Target, a DUF4128 domain-containing protein: MIPDISAVLSARLGQWADSQGIPVAWDNVAFEPPSGAPYLAAHDMPATPRTLDLSLTCRTFPGVYQINVVVPAGSGRSSAGALARQIAALFPEGQELAGDGFTCWVSGPPAIFAGVTTDTTYTVPVSLNYRADIVS

Starting minibinder: SDDEDYGKEIKEYRIRDKKGIEWILEVYELKDGRTLLYAASSDEENAIFVLLPKEFKPTKEEIIQYLKDNGFEVLEELN

Predicted starting complex, target first:
């Protein structure tokens, strides 16, 4: 079985984003950024699965889930920072998320990175490391 | 980590955080043109991944400034 970790992480983010009225640009899905309003962009970066022991009975599925908080330029950097902190709070270190036949957890503290300014937007990246183990 | 995993690695830097711990930063250009920053600490205990927005196509100077904004000092350009 290959765990659909992205689905589990995206469901948690999506539920929160819906509750806040914030659209999410999912990777490889058509998205039209809102004019003059914030949005999120989510990206899953799975790492190579690892076998943890010589018996080959435990496989680890690690990766990084990143959420970019995108706000319009000139709307103030504090609004992006506040959203970034709320998103980081959704995925605290040790948070467990149940999937179909597996459990995923946040394997380190979420990180909030310095904002990136373009002509039209200010973006604050938020990243978390995750892991799921499958034992058979 | 080669072109098949993340895209093309285009630059490497040796950098230092505020605690004096050194890291190796790798800069990748993904197939869709986005820039990925990957840094691993010298003891390999920690790693950082940052995927930059598609519209931000950083120059070398902009990458160096972004690292400084995140509390890193650039020590050496490795390639």
């Amino acid at each position: 079985m290959i765990p659909d970790i992205s689905a589990v992480l995206s469901a948690r983010l999506g539920q929160w984003a819906d509750s806040q009225g914030i659209p999410v640009a999912w990777d490889n899905v058509a998205f039209e950024p809102p004019s003059g309003a914030p949005y999120l962009a989510a990206h899953d970066m799975p790492a190579t699965p690892r076998t943890l022991d010589l018996s080959l009975t435990c496989r680890t599925f690690p990766g990084v889930y990143q959420i970019n908080v995108v706000v319009p330029a000139g709307s103030g950097r504090s609004s992006a920072g506040a959203l970034a902190r709320q998103i980081a709070a959704l995925f605290p270190e040790g948070q467990e998320l149940a999937g179909d036949g597996f459990t995923c957890w946040v394997s380190g503290p979420p990180a909030i990175f310095a904002g990136v300014t373009t002509d039209t937007t200010y973006t604050v990246p938020v990243s978390l490391n995750y892991r799921a183990d499958i034992v058979s | 980590s080669d072109d098949e995993d993340y895209g093309k690695e285009i630059k490497e830097y040796r950098i230092r955080d505020k605690k004096g711990i050194e890291w190796i930063l790798e800069v990748y250009e993904l197939k869709d043109g986005r820039t990925l920053l990957y840094a691993a600490s010298s003891d390999e205990e920690n790693a950082i991944f940052v995927l930059l927005p598609k519209e931000f196509k950083p120059t070398k100077e902009e990458i160096i400034q972004y690292l400084k904004d995140n509390g890193f000092e650039v020590l050496e350009e490795l390639n």

None of these binders was made or assayed, so every structure and every effect on binding is a computed prediction.

Problem: F56 lies in a binder loop. What does the substitution F56Y do?

Solution: It is predicted to be harmless, with no clear gain. Tyrosine rests on target V116 as phenylalanine does, and binder N70 picks up a contact with target F113. The ring seems to do the same job with or without a hydroxyl. The parent sequence, meaning the best design so far, keeps F56.

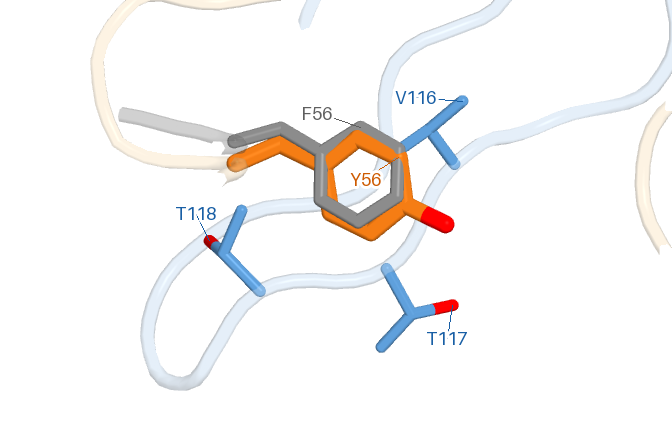
F56Y beside target V116, T117 and T118, with the old side chain gray, the new one orange and target residues blue. Throughout, dashed lines are the polar contacts of just the one model drawn; the text goes by what most predictions agree on, which may be fewer bonds.

Problem: How does P53Y, a nearby loop substitution, fare?

Solution: The prediction is that it is harmful. Proline fits against target V116 and T123, whereas the mutant cannot be placed reliably on the target. A compact, rigid residue may suit this spot better than a bulky aromatic one. P53 stays.

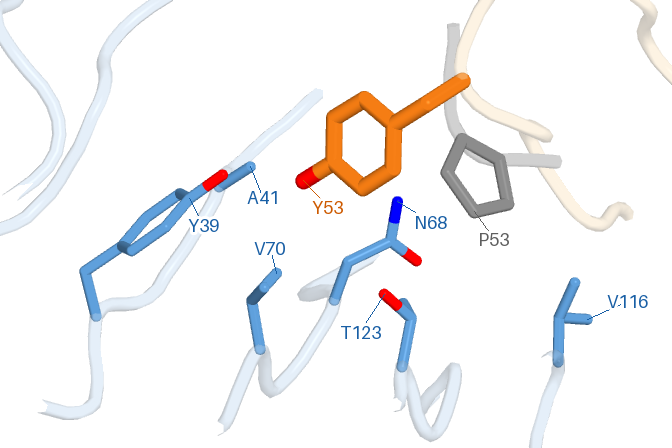
P53Y among target residues including V70, V116 and T123.

Problem: What if binder position 56 takes a flexible side chain, as in F56M?

Solution: F56M is predicted to be harmful. Phenylalanine covers target V116, but with methionine the binding arrangement becomes uncertain. Since tyrosine is tolerated, a flat ring probably offers something that a nonpolar chain does not. The parent sequence is unchanged.

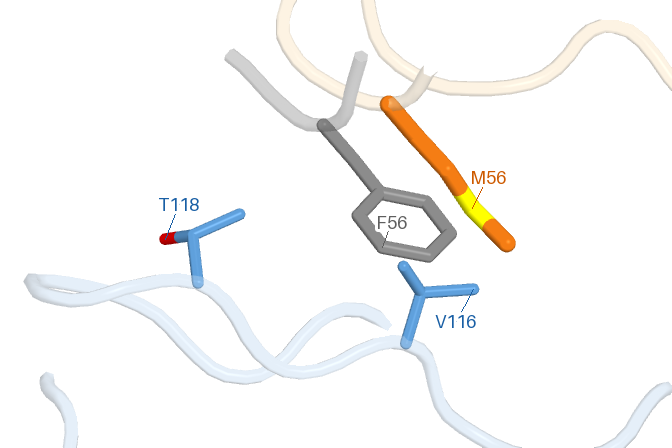
F56M with target V116 and T118.

Problem: Y66 sits in the binder's first helix. What follows from Y66Q?

Solution: A harmful effect is predicted. Tyrosine hydrogen-bonds to the backbone of target A114 and lies against A114 and V116, while the mutant has no dependable placement. Glutamine can also donate a hydrogen bond, but presumably lacks the reach and broad surface of the ring. Y66 is retained.

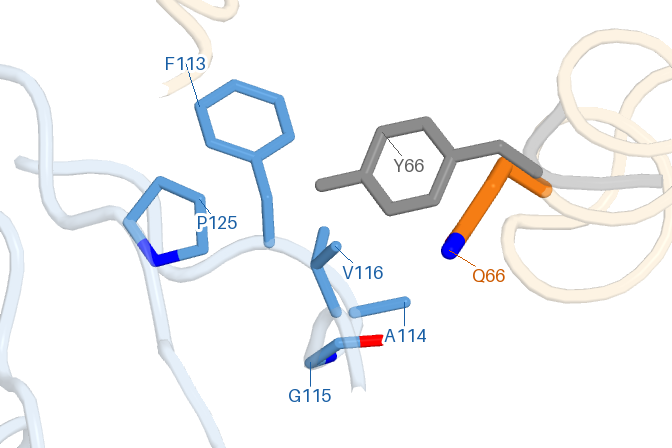
Y66Q near target F113, A114 and V116, with the mutant laid onto the earlier design's pose.

Problem: In the same helix, what is the effect of N70K?

Solution: This substitution is predicted to be harmful. Asparagine forms a hydrogen bond with the backbone of target A114, and with lysine the model of the complex is unreliable. A long, charged side chain may be ill suited to that close polar contact. The parent sequence keeps N70.

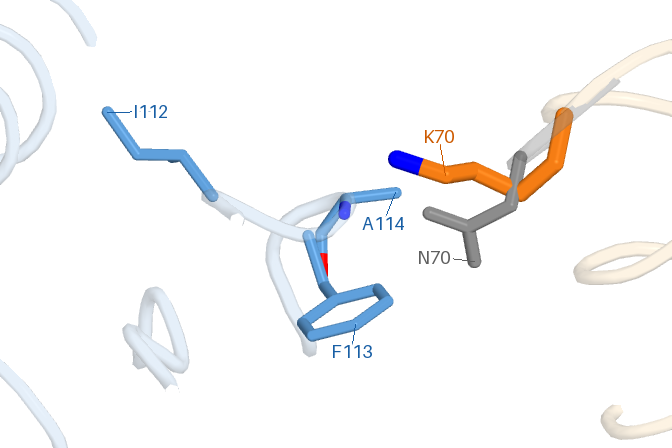
N70K near target I112, F113 and A114, with the mutant laid onto the earlier design's pose.

Problem: How does Y66I, which puts a branched nonpolar residue in that helix, compare with the parent sequence?

Solution: It is predicted to be harmful. Isoleucine cannot supply tyrosine's hydrogen bond to target A114, and the mutant's position is too uncertain to read contacts from. Together with Y66Q, this suggests that the site favors a ring and a polar tip in one residue. Y66 stays.

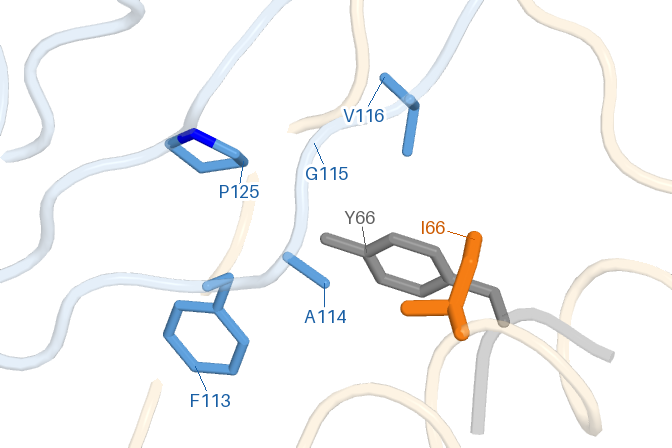
Y66I with target F113, A114, V116 and P125.

Problem: L51 belongs to the binder's fourth strand. What happens with L51Q?

Solution: The change is predicted to be neutral. Glutamine gives up leucine's packing against target H43 but preserves the hydrogen bond to target Q66. That bond uses the binder's backbone, which may explain the tolerance. With nothing gained, L51 remains.

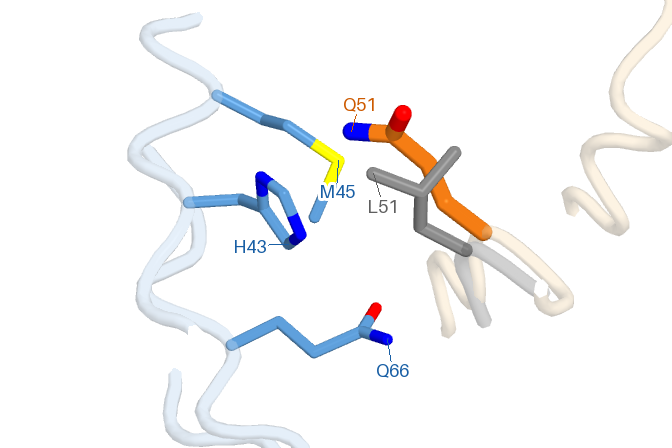
L51Q beside target H43, M45 and Q66.

Problem: D3 is in the loop at the binder's N-terminus. What does D3Y do?

Solution: D3Y is predicted to be helpful. Aspartate has no lasting contact with the target, whereas tyrosine lies on target M45 and A47 and hydrogen-bonds to the M45 backbone. Binder Y6 joins in, touching target M45 and bonding to the backbone of target P46. The ring appears to anchor the loop on a nonpolar patch that offers little to a carboxylate. This mutant becomes the parent sequence.

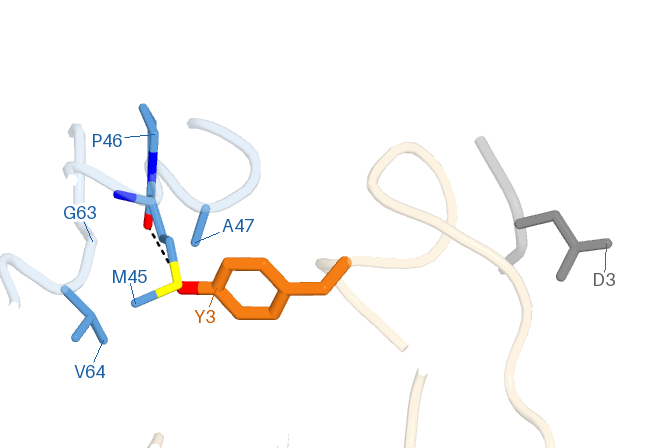
D3Y with target M45, P46 and A47, the old binder being laid onto the new pose.

Problem: What is the result of L36K, in the binder's third strand?

Solution: It is predicted to be harmful. Leucine touches target M45, while lysine finds no stable partner on the target. Binder D2 also loses its backbone hydrogen bond to target T48, and binder Y3 loses its bond to target M45 and its packing on target A47. A charge beside this nonpolar patch probably unsettles the N-terminal loop. L36 is kept.

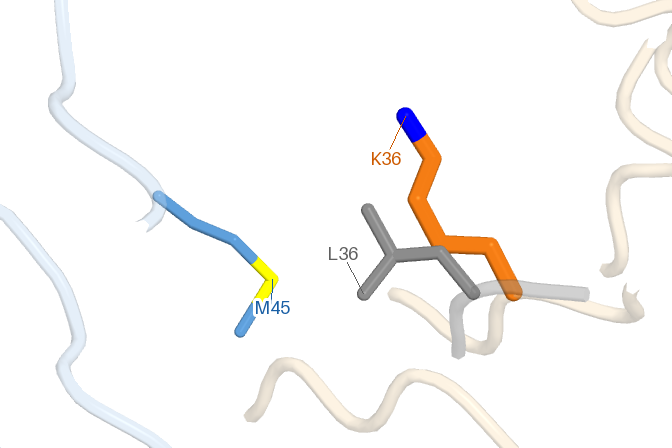
L36K next to target M45.

Problem: D2N removes a negative charge from the binder's N-terminal loop. How does the mutant fare?

Solution: The substitution is predicted to be harmless but no improvement. Asparagine still leans on target A47, although the backbone hydrogen bond to target T48 disappears. Neither that bond nor the charge seems decisive here, and D2N is not carried forward.

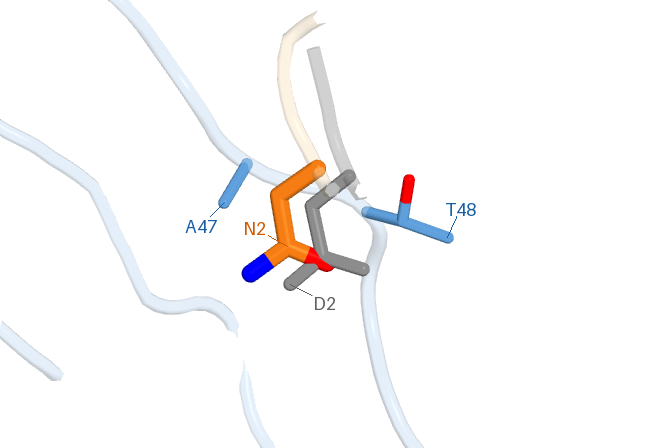
D2N beside target A47 and T48.

Problem: F56H places a different ring in the binder loop at position 56. What is expected?

Solution: The predicted effect is harmful. Histidine still meets target V116, but binder N70 no longer rests against target A114. Taken with F56Y and F56M, this points to a preference for a six-membered aromatic ring, histidine's being smaller and more polar. F56 stays.

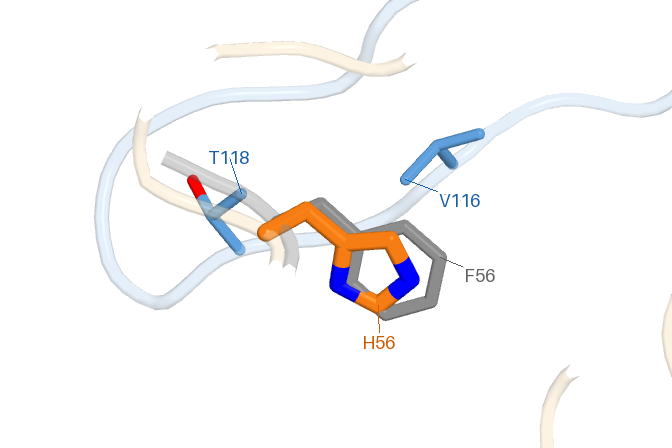
F56H with target V116 and T118.

Problem: The binder's own A47 lies in the loop just before its fourth strand. What does A47P do?

Solution: It is predicted to be very helpful. Both alanine and proline hydrogen-bond through their backbone to target N129. The gains are next door, where binder N46 now packs against N129 and bonds to the backbone of target S107, although binder D2 loses its bond to target T48. Proline restricts the backbone and plausibly holds the loop in a shape that presents N46. A47P joins the parent sequence.

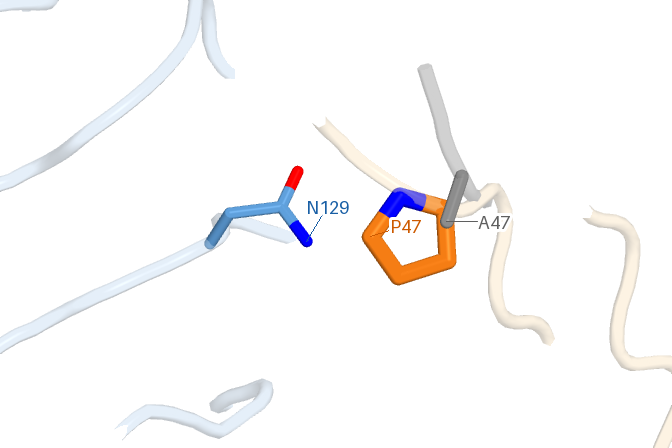
Binder substitution A47P beside target N129.

Problem: What does proline do near the binder's N-terminus, in D2P?

Solution: D2P is predicted to be helpful. In the current parent sequence, aspartate touches target A47 and forms a salt bridge with target R50. Proline forfeits the salt bridge, keeps the packing and restores the backbone hydrogen bond to target T48, while binder Y3 gains contact with target P46. Because merely removing the charge with D2N is neutral, a stiffer loop is the likelier explanation. D2P is carried forward.

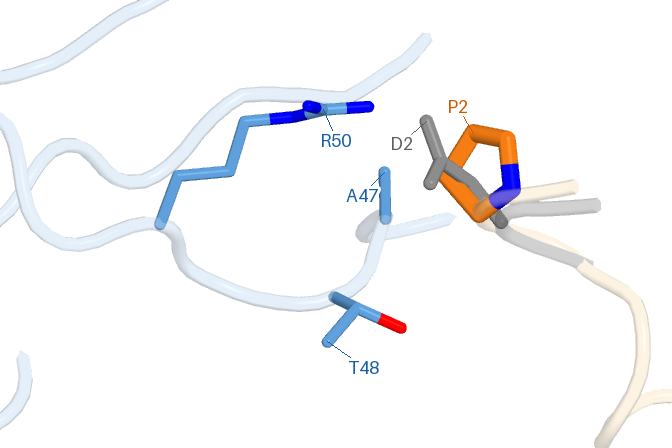
D2P with target A47, T48 and R50.

Problem: How does P47S, which puts a small polar residue before the binder's fourth strand, turn out?

Solution: It is predicted to be very harmful. Proline only grazes target N129 in the model of this parent sequence, and serine makes a backbone hydrogen bond to it, so the local contact does not explain the result. Elsewhere, binder N46 loses its bond to the backbone of target S107, binder E45 its salt bridge with target R131, and binder Y3 its contact with target P46. This supports the idea that proline organizes its neighbors. P47 stays.

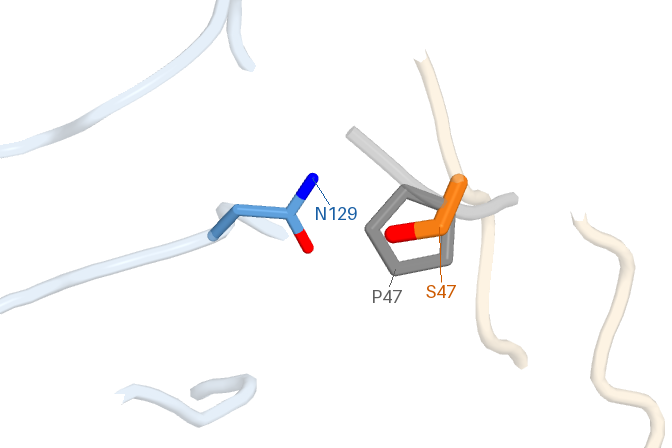
P47S beside target N129.

Problem: V50 is in the binder's fourth strand. What comes of V50Y?

Solution: A strongly harmful effect is predicted. Tyrosine contacts target F113 and P125 just as valine does, yet binder Y3, E45 and N46 lose interactions with target P46, R131 and S107, respectively. The larger side chain may act as a wedge, shifting the binder enough to disturb distant contacts. The parent sequence keeps V50.

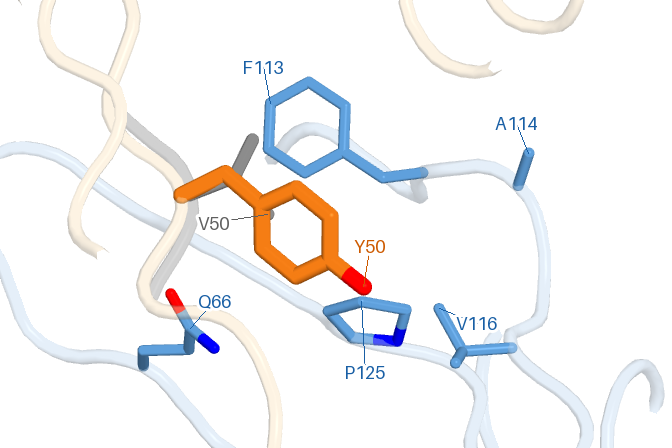
V50Y among target Q66, F113, V116 and P125.

Problem: Back in the binder's N-terminal loop, what is the effect of Y3V?

Solution: Y3V is predicted to be harmful. Tyrosine spans target M45, P46 and A47 and hydrogen-bonds to the backbones of target M45 and V64, whereas valine makes no consistent contact. Binder P2 also leaves target A47, and binder N46 and F49 lose their hydrogen bonds to target S107 and S127. Like aspartate, valine is probably too short, so nonpolar character alone seems insufficient. Y3 is retained.

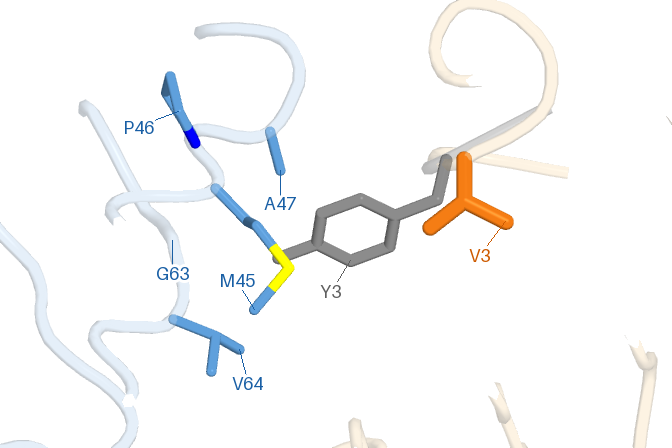
Y3V with target M45, P46, A47 and V64.

Problem: F49V puts a smaller side chain on the binder's fourth strand. How does this mutant fare?

Solution: The substitution is predicted to be helpful. Valine keeps phenylalanine's contacts with target M45 and V64, and binder L51 now reaches M45 too. Two hydrogen bonds go, one from the backbone at binder position 49 to target S127 and one from binder R34 to target H43. The contacts only partly explain the gain, but valine favors strands and may let its neighbors settle closer. F49V is adopted.

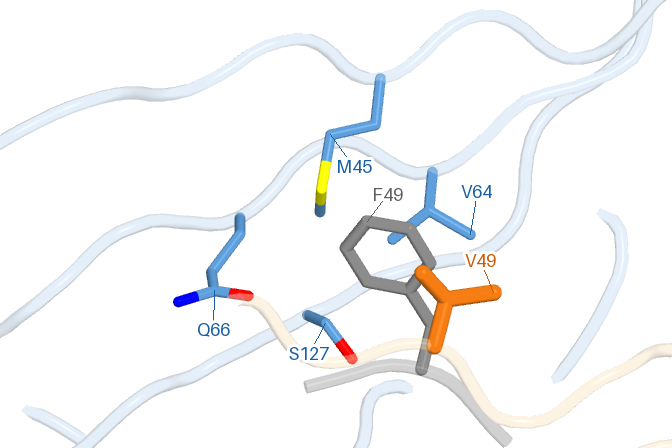
F49V with target M45, V64, Q66 and S127.

The best design overall is D2P+D3Y+A47P+F49V, a combination predicted to be very helpful relative to the start, and its interface is modelled with confidence.

Final sequence: SPYEDYGKEIKEYRIRDKKGIEWILEVYELKDGRTLLYAASSDEENPIVVLLPKEFKPTKEEIIQYLKDNGFEVLEELN

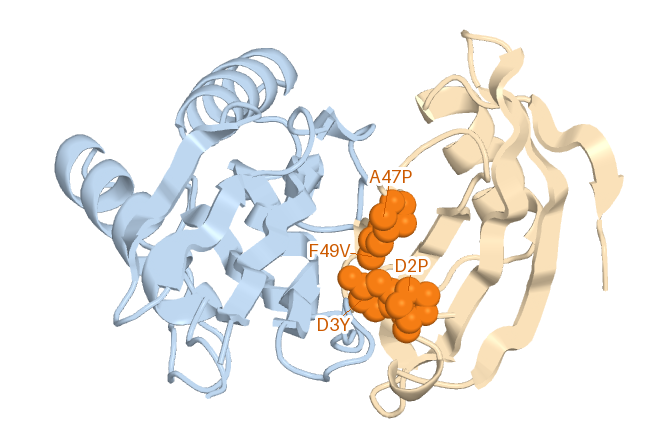
The whole final complex, with the target pale blue, the binder pale orange and the side chains of D2P+D3Y+A47P+F49V as orange spheres.

The predictions favor a binder whose fourth strand offers moderately sized nonpolar side chains: I48 and V50 on target F113, V50 also on target P125, and V49 on target M45 and V64. Binder position 51 bonds to target Q66 through its backbone and accepts leucine or glutamine. Around target A114 and V116, the models prefer a binder with compact P53, phenylalanine or tyrosine at 56, and Y66 and N70 to hydrogen-bond to the target backbone.

The target stretch from M45 to T48 is best served by binder P2 and Y3, supported by Y6 and nonpolar L36. Proline at binder position 47 is strongly favored, apparently because it sets N46 against target S107 and N129. On the binder, the predictions argue against lysine at 36 or 70, short side chains at 3, tyrosine at 53 and loss of the six-membered ring at 56 or 66. They argue most strongly against serine in place of P47 and a bulky tyrosine at 50.